The target is a helicase from Venatoribacter cucullus, possibly a single domain of it: MKFPLLLWALSLLMKKAARNNPDFRKQLEGKDFAFQLQTADGGIVRQFVVANNSIRSKRKAHSNPAFTISFKNADTGLRILTSKDKNAFMRAIQEKDIAISGDLSLVMWFQSVSKYLKPSKKK

The starting design is a 68-residue minibinder: KISITQVIKIVYLLFKYLFYLILAIFLDDDDDDGDGKKSSIVKKLRDIAEDAWDQLQKLVAEIEEEAA

The predicted pose of the binder on its target:
């Protein structure tokens, strides 16, 4: 699976959860911000806008994302996520494979709502 | 208080979880050929995703305990 496809699929999961999961929709209440997932080499970028109890996303840089998560490049991102090496995280830190800028509290929000993205067995 | 290293680890585990979750979703459809090989692969992908999720939840819980 390629890195742009991962970001696109994430956008679909978030949009589906916003439509179908009342618990996820509750986490969107009062939120009005954008965040951005990208590669540092500029080859891949996707914005996510959380507003109006909904999620919008497109393959374009946002003018003012509240936080940005940057992987060094697409190949490095996929490699560290699929690595069998038990030290993959420590190596990623040492090589600066992941960079985060902006509002870390909203990064924690993003992590906290990810549990709602898992699809139900009954489609 | 949370450190940037802890946030990077959270992001790493989160995206590992999402990667394998999404991959398992794409491979878990009704057109499996019935010999069980795709079902076994999907189970392995789900197991990897659940392991990453469990590590992520443990890390978040440790951070919350330290902040209390």

The site is largely hydrophobic. Target helices contribute residues such as L6, L10, L81, F89 and F110, strands contribute L37, I69, F71, I98 and I100, and K115 and K118 add positive charge. The binder starts with its first helix lying along this surface.

Everything said here about structures and binding is computed, not measured. Each variant is built on and compared with the reference, the best design so far.

What does I4->H + K16->R + F19->Y do to the starting design?

Prediction: Predicted binding is improved, and this variant becomes the reference. Binder K16 only grazes target L81, whereas R16 hydrogen-bonds to the backbone of target L81 and S83, a role that suits its guanidinium group. Binder Y19 keeps the phenylalanine's contacts with target M1, L6, L78 and T82, and binder H4 has no steady partner. The new hydrogen bonds are a plausible cause, though no swap is tested alone.

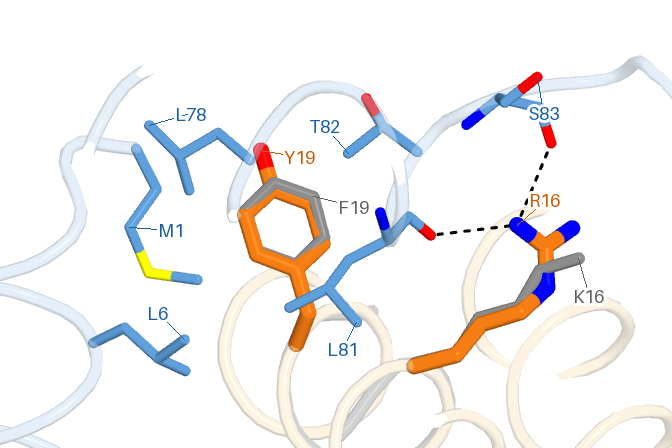
F19->Y and K16->R near target M1, L6, L81 and S83, with old side chains gray, new ones orange and target residues blue. The close-ups each come from a single predicted structure, whose polar contacts are dashed; the text counts only contacts that most of the models share.

What follows from Y12->E + R16->G + R46->E?

Prediction: The set is predicted to be strongly deleterious, and the binder cannot be placed reliably. It removes the arginine's backbone hydrogen bonds and puts a charge where binder Y12 meets hydrophobic target L81 and F89. Glycine may also weaken the helix. Binder R46 has no steady contact to lose.

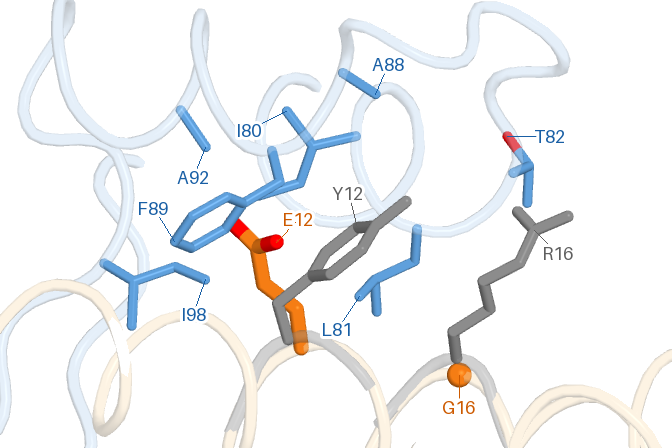
Y12->E and R16->G, laid onto the reference pose, near target I80, L81 and F89.

How does I22->P + E50->V fare?

Prediction: Predicted binding is greatly reduced. Binder I22 nestles among target M1, A9, L10 and L13, while proline keeps only A9 and L13 and may distort the helix. In the binder's second helix, valine cannot replace the salt bridge from E50 to target K118. Either loss could matter.

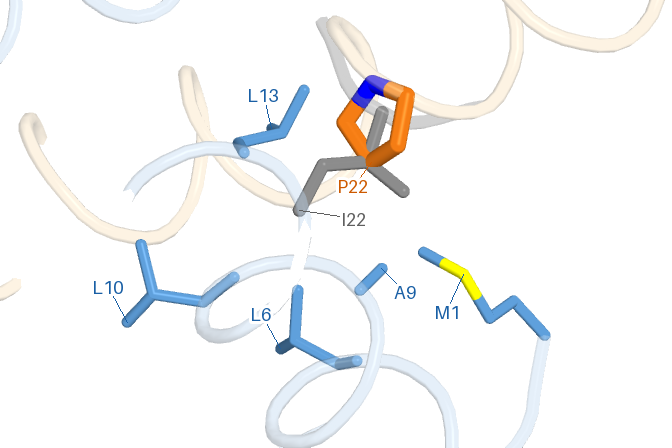
I22->P among target M1, A9, L10 and L13.

What about Y19->H + Y20->G + F26->A?

Prediction: These swaps are expected to reduce affinity. The smaller, more polar binder H19 retains target L6 but loses M1, L78 and T82. Binder G20 gives up target T82, and binder A26 cannot reach target M1, L5 or A9. The likely cost is less buried hydrophobic surface.

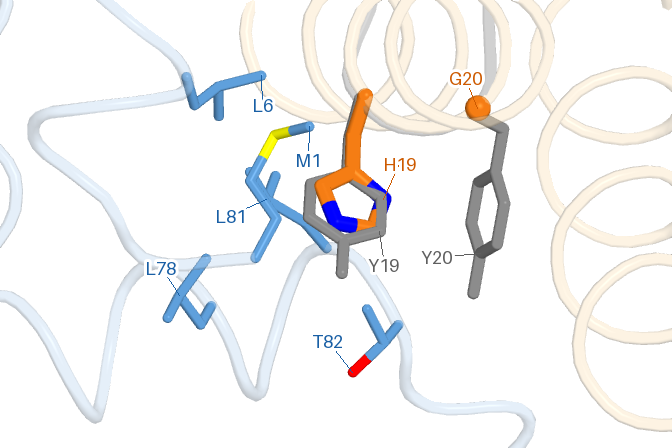
Y19->H and Y20->G near target M1, L6, L78 and T82.

What is the effect of L21->V + L56->F?

Prediction: The pair is predicted to destabilize the complex severely. Binder position 21 shifts from target K118 to P119, while position 56 stays against target Q111. These modest changes do not explain so large an effect.

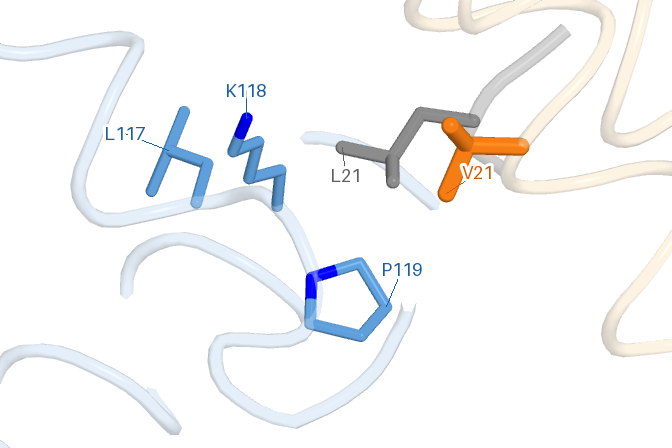
L21->V beside target L117, K118 and P119.

How does K9->H + V60->I compare with the reference?

Prediction: Predicted binding is essentially unchanged. Histidine rests against target F89 as lysine does. The longer binder I60 settles against target Q111, which valine only brushes, without an evident net benefit.

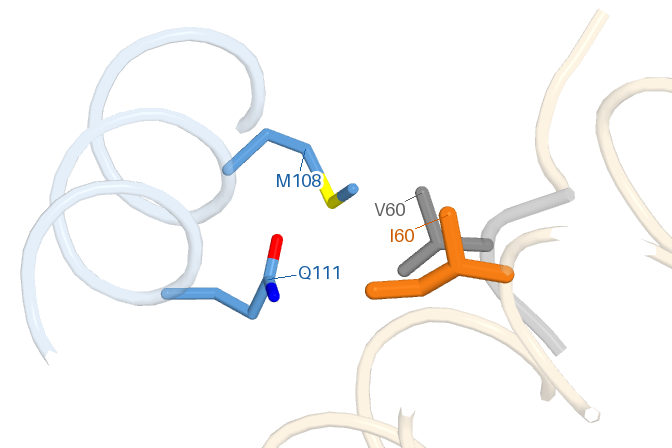
V60->I beside target M108 and Q111.

What happens with F15->N + E50->S?

Prediction: This variant is predicted to be very harmful, and no dependable bound arrangement emerges. In the reference, binder F15 fills a pocket of target L37, I69, F71, L81 and F110, where a polar amide would probably lack hydrogen-bond partners. Serine also removes the charge that pairs with target K118, so the blame cannot be divided.

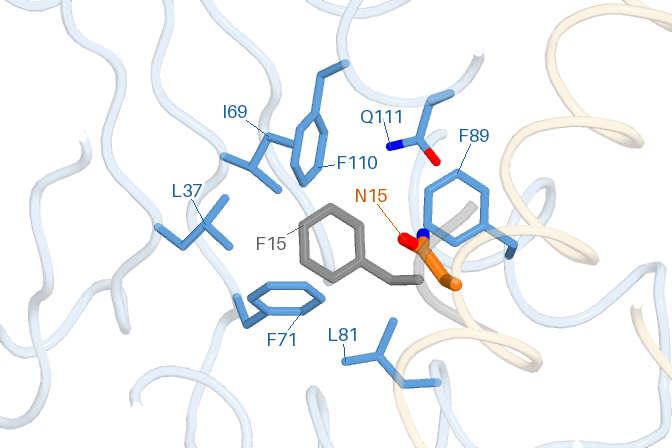
F15->N among target L37, I69, F71, L81 and F110.

What comes of Y17->S + F26->L?

Prediction: The pair is predicted to be neutral. Binder S17 loses the tyrosine's contacts with target S114 and K118, and binder L26 only skims target M1 and L5. Neither aromatic ring appears essential.

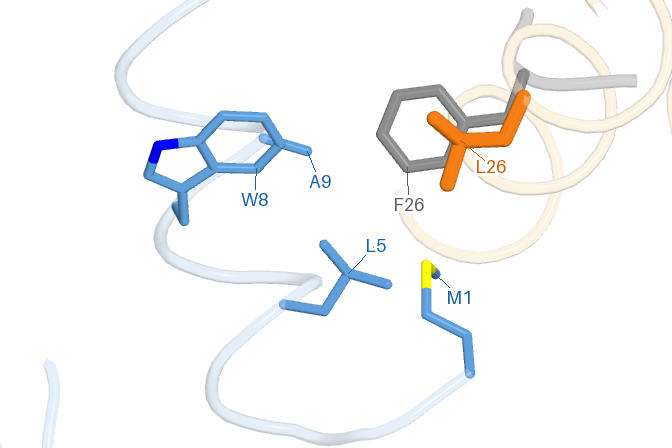
F26->L near target M1, L5, W8 and A9.

How does the design respond to Y19->N + L23->N + E50->I?

Prediction: The swaps are expected to reduce affinity sharply, and the binder's placement becomes uncertain. A small polar side chain replaces the ring that covers target M1, L6, L78 and T82, and the acidic partner of target K118 is again removed. Binder L23 has only a glancing contact with target M1, so its loss may matter less.

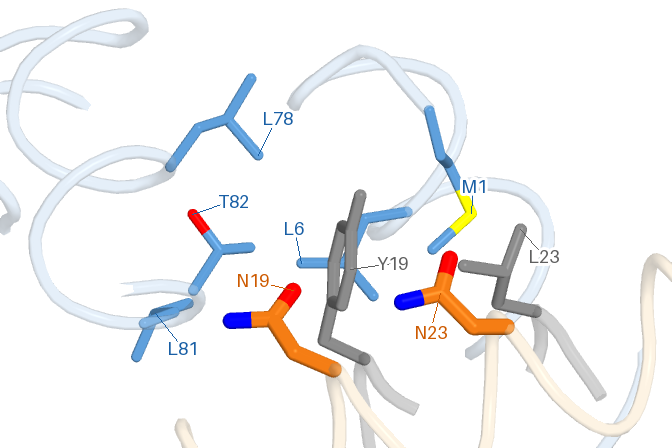
Y19->N and L23->N, laid onto the reference pose, near target M1, L6, L78 and T82.

What does V7->A + W53->Y do?

Prediction: The pair is predicted to stabilize the complex, and both swaps enter the reference. Binder A7 keeps target L104 but releases I100, while binder Y53 lies against target K115 as tryptophan does. Nearby, binder I2 gains target L104 and M108, and binder I8 gains target I100. Smaller side chains may let the binder settle better, though neither swap can be credited alone.

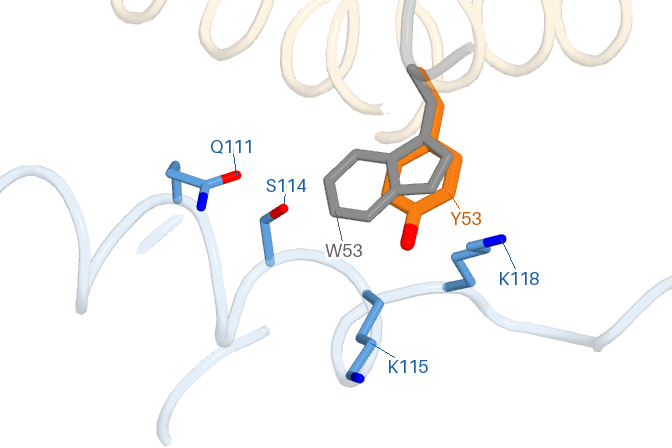
W53->Y near target Q111, S114, K115 and K118.

What about Y12->P + L21->I + I48->E?

Prediction: Predicted binding stays about the same. Binder P12 keeps target F89 and adds I98, while binder I21 keeps target K118 and loses L117. Binder position 48 stays out of contact. Proline often disrupts helices, but seems tolerated here, perhaps because its nonpolar ring suits this patch.

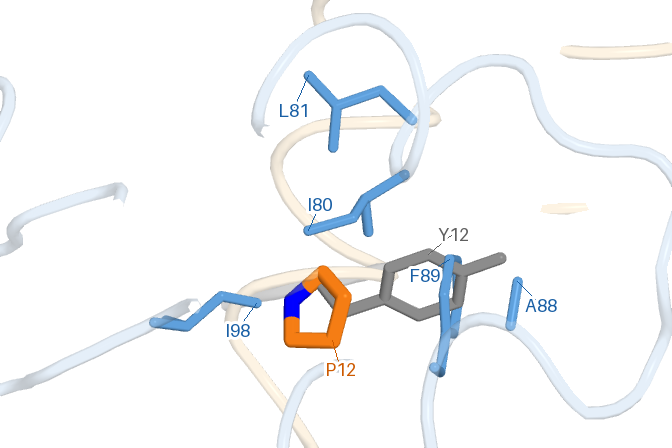
Y12->P near target I80, L81, F89 and I98.

How does I2->L + K9->Q fare?

Prediction: These swaps are predicted to be harmless. Leucine in the binder's opening loop covers target L104 and M108 as isoleucine does. Glutamine preserves the contact with target F89, suggesting that binder position 9 needs no charge.

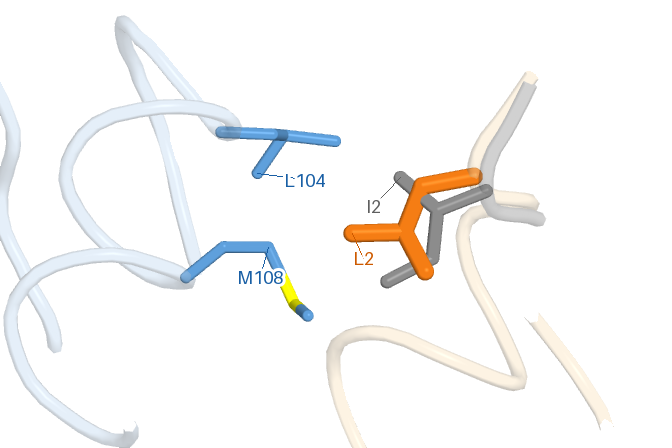
I2->L beside target L104 and M108.

What is the effect of K9->M + Y12->L + F15->V?

Prediction: The combination is predicted to be neutral. Binder V15 retains only target L81 from the phenylalanine's pocket, but binder L12 adds target F71 and I98, and binder M9 adds target I93. These hydrophobic gains may offset the emptier pocket.

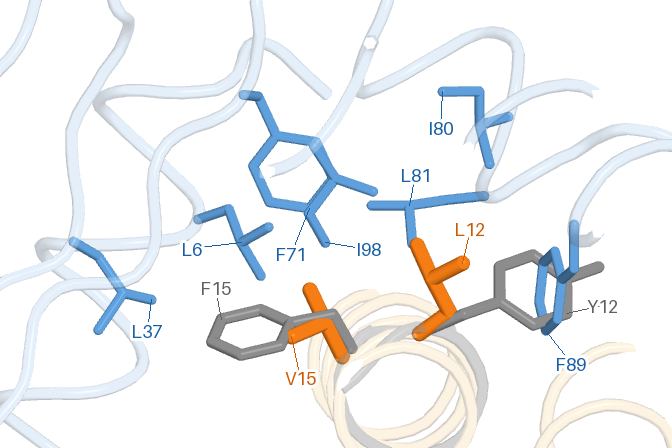
Y12->L and F15->V among target L37, F71, L81, F89 and I98.

What happens with I8->L + Y12->P?

Prediction: The pair is expected to enhance affinity and is carried into the reference. Binder L8 keeps target I93, I98 and I100, and binder P12 adds target I98 to F89. Binder L13 and R16 now meet target F89 in place of binder K9, and the arginine gains a hydrogen bond to the backbone of target I80. The same proline appears earlier in a neutral variant, so the benefit may depend on the swaps accompanying it.

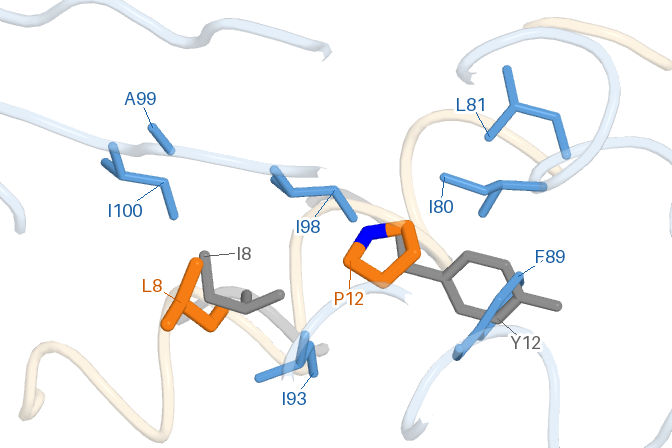
I8->L and Y12->P near target F89, I93, I98 and I100.

What follows from L21->I + I25->E?

Prediction: Little change in affinity is expected. Binder I21 loses target L117 but holds K118, and binder E25 loses target L13 but holds P119. Position 25 may be exposed enough to accommodate a charge.

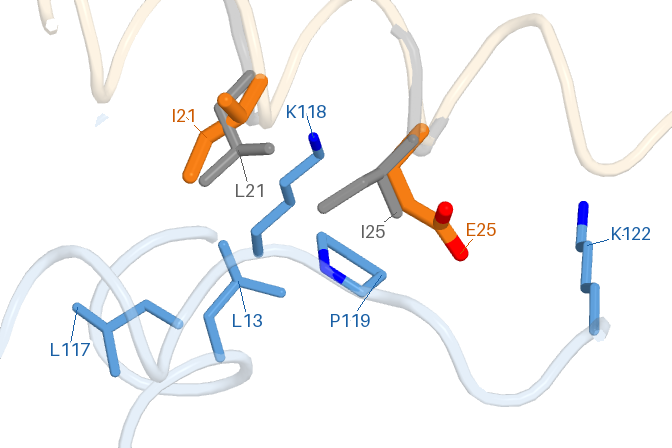
L21->I and I25->E near target L13, L117, K118 and P119.

How does K9->R + F15->M + E65->K compare?

Prediction: Predicted binding is about unchanged. Binder M15 reaches target F71 and L81, though no longer L37, I69 or F110, so a flexible hydrophobic side chain seems adequate here. Binder position 9 still only grazes target I93, and position 65 has no steady partner.

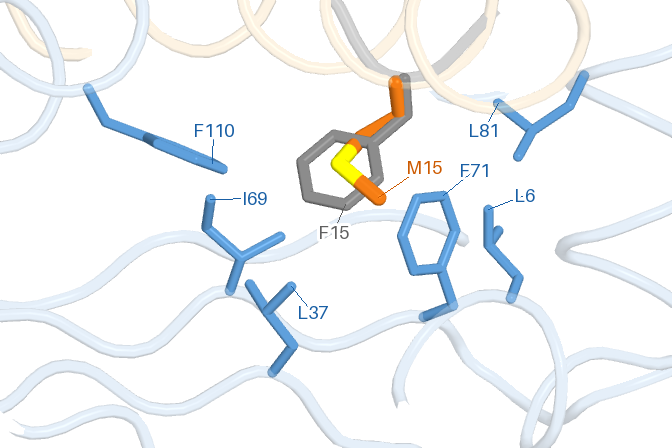
F15->M among target L37, I69, F71, L81 and F110.

What does F15->M + L21->I + E50->D do?

Prediction: The set is predicted to be harmless. Methionine again contacts target F71 and L81, and isoleucine keeps target K118. Binder D50, though shorter than glutamate, preserves the salt bridge to that lysine, which suggests that charge matters more than length.

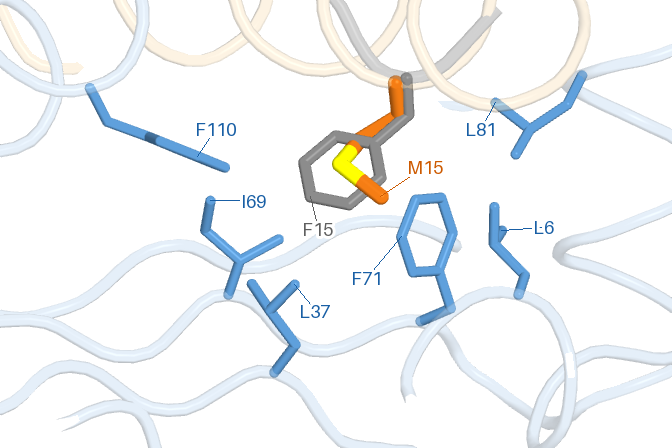
F15->M with target L6, L37, F71, L81 and F110.

What comes of I25->E + E50->D?

Prediction: The complex is predicted to be about as stable as before. Binder E25 gives up target L13 while staying on P119, and binder D50 still pairs with target K118. Both behave as they do in earlier combinations.

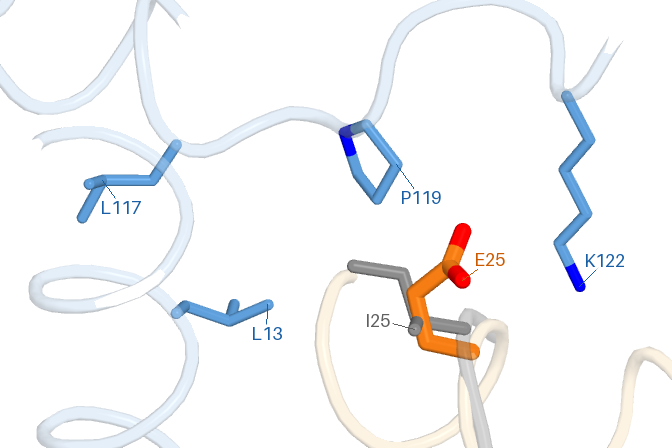
I25->E near target L13, L117, P119 and K122.

How does Y20->F + I25->E fare?

Prediction: The pair is predicted to be neutral. Binder F20 rests on target T82 as tyrosine does, so the hydroxyl appears dispensable. Binder E25 again keeps target P119 and loses L13.

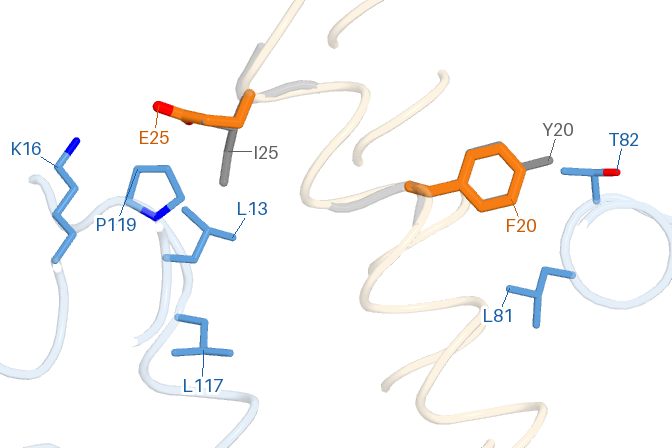
I25->E and Y20->F near target L13, T82 and P119.

The best design overall is the reference formed by I8->L + Y12->P, which also carries I4->H + V7->A + K16->R + F19->Y + W53->Y. Its predicted binding is greatly improved over the start, and its interface is modelled with confidence.

Its sequence is: KISHTQALKIVPLLFRYLYYLILAIFLDDDDDDGDGKKSSIVKKLRDIAEDAYDQLQKLVAEIEEEAA

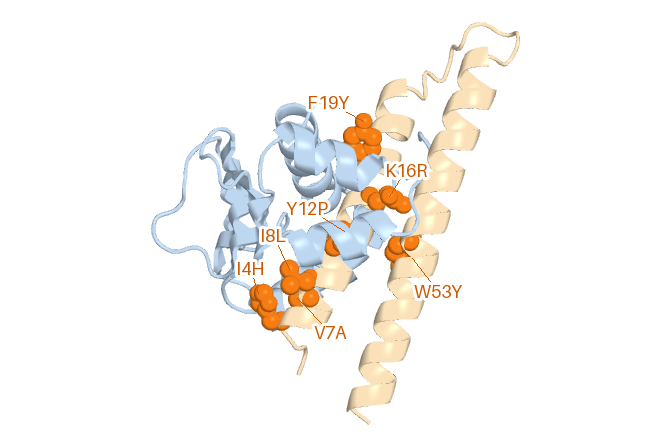
The final complex, with the target pale blue, the binder pale orange and side chains that differ from the start as orange spheres.

For this target, the predictions favor a long hydrophobic face on the binder's first helix. Binder L8, V11 and P12 cover the region around target I98 and I100, binder L14, F15 and L18 gather around target F110, and binder Y19 and I22 cover the target's N-terminal residues. Position 15 appears to need nonpolar character more than a ring, and position 19 does best with a large aromatic. Position 12 accepts tyrosine, leucine or proline, and alanine suffices at 7.

Around that face, the predictions favor arginine at binder position 16 to hydrogen-bond with the backbone of target I80, L81 and S83, an acid at 50 to pair with target K118, and tyrosine at 53 against target K115. Binder positions 9, 17 and 25 are more forgiving.

The predictions argue against glutamate at binder position 12, asparagine at 15, smaller polar residues at 19, glycine at 16 or 20, proline at 22, loss of the acid at 50, and L21->V + L56->F. Each of these warnings comes from combined swaps, so the share of any single swap remains an inference.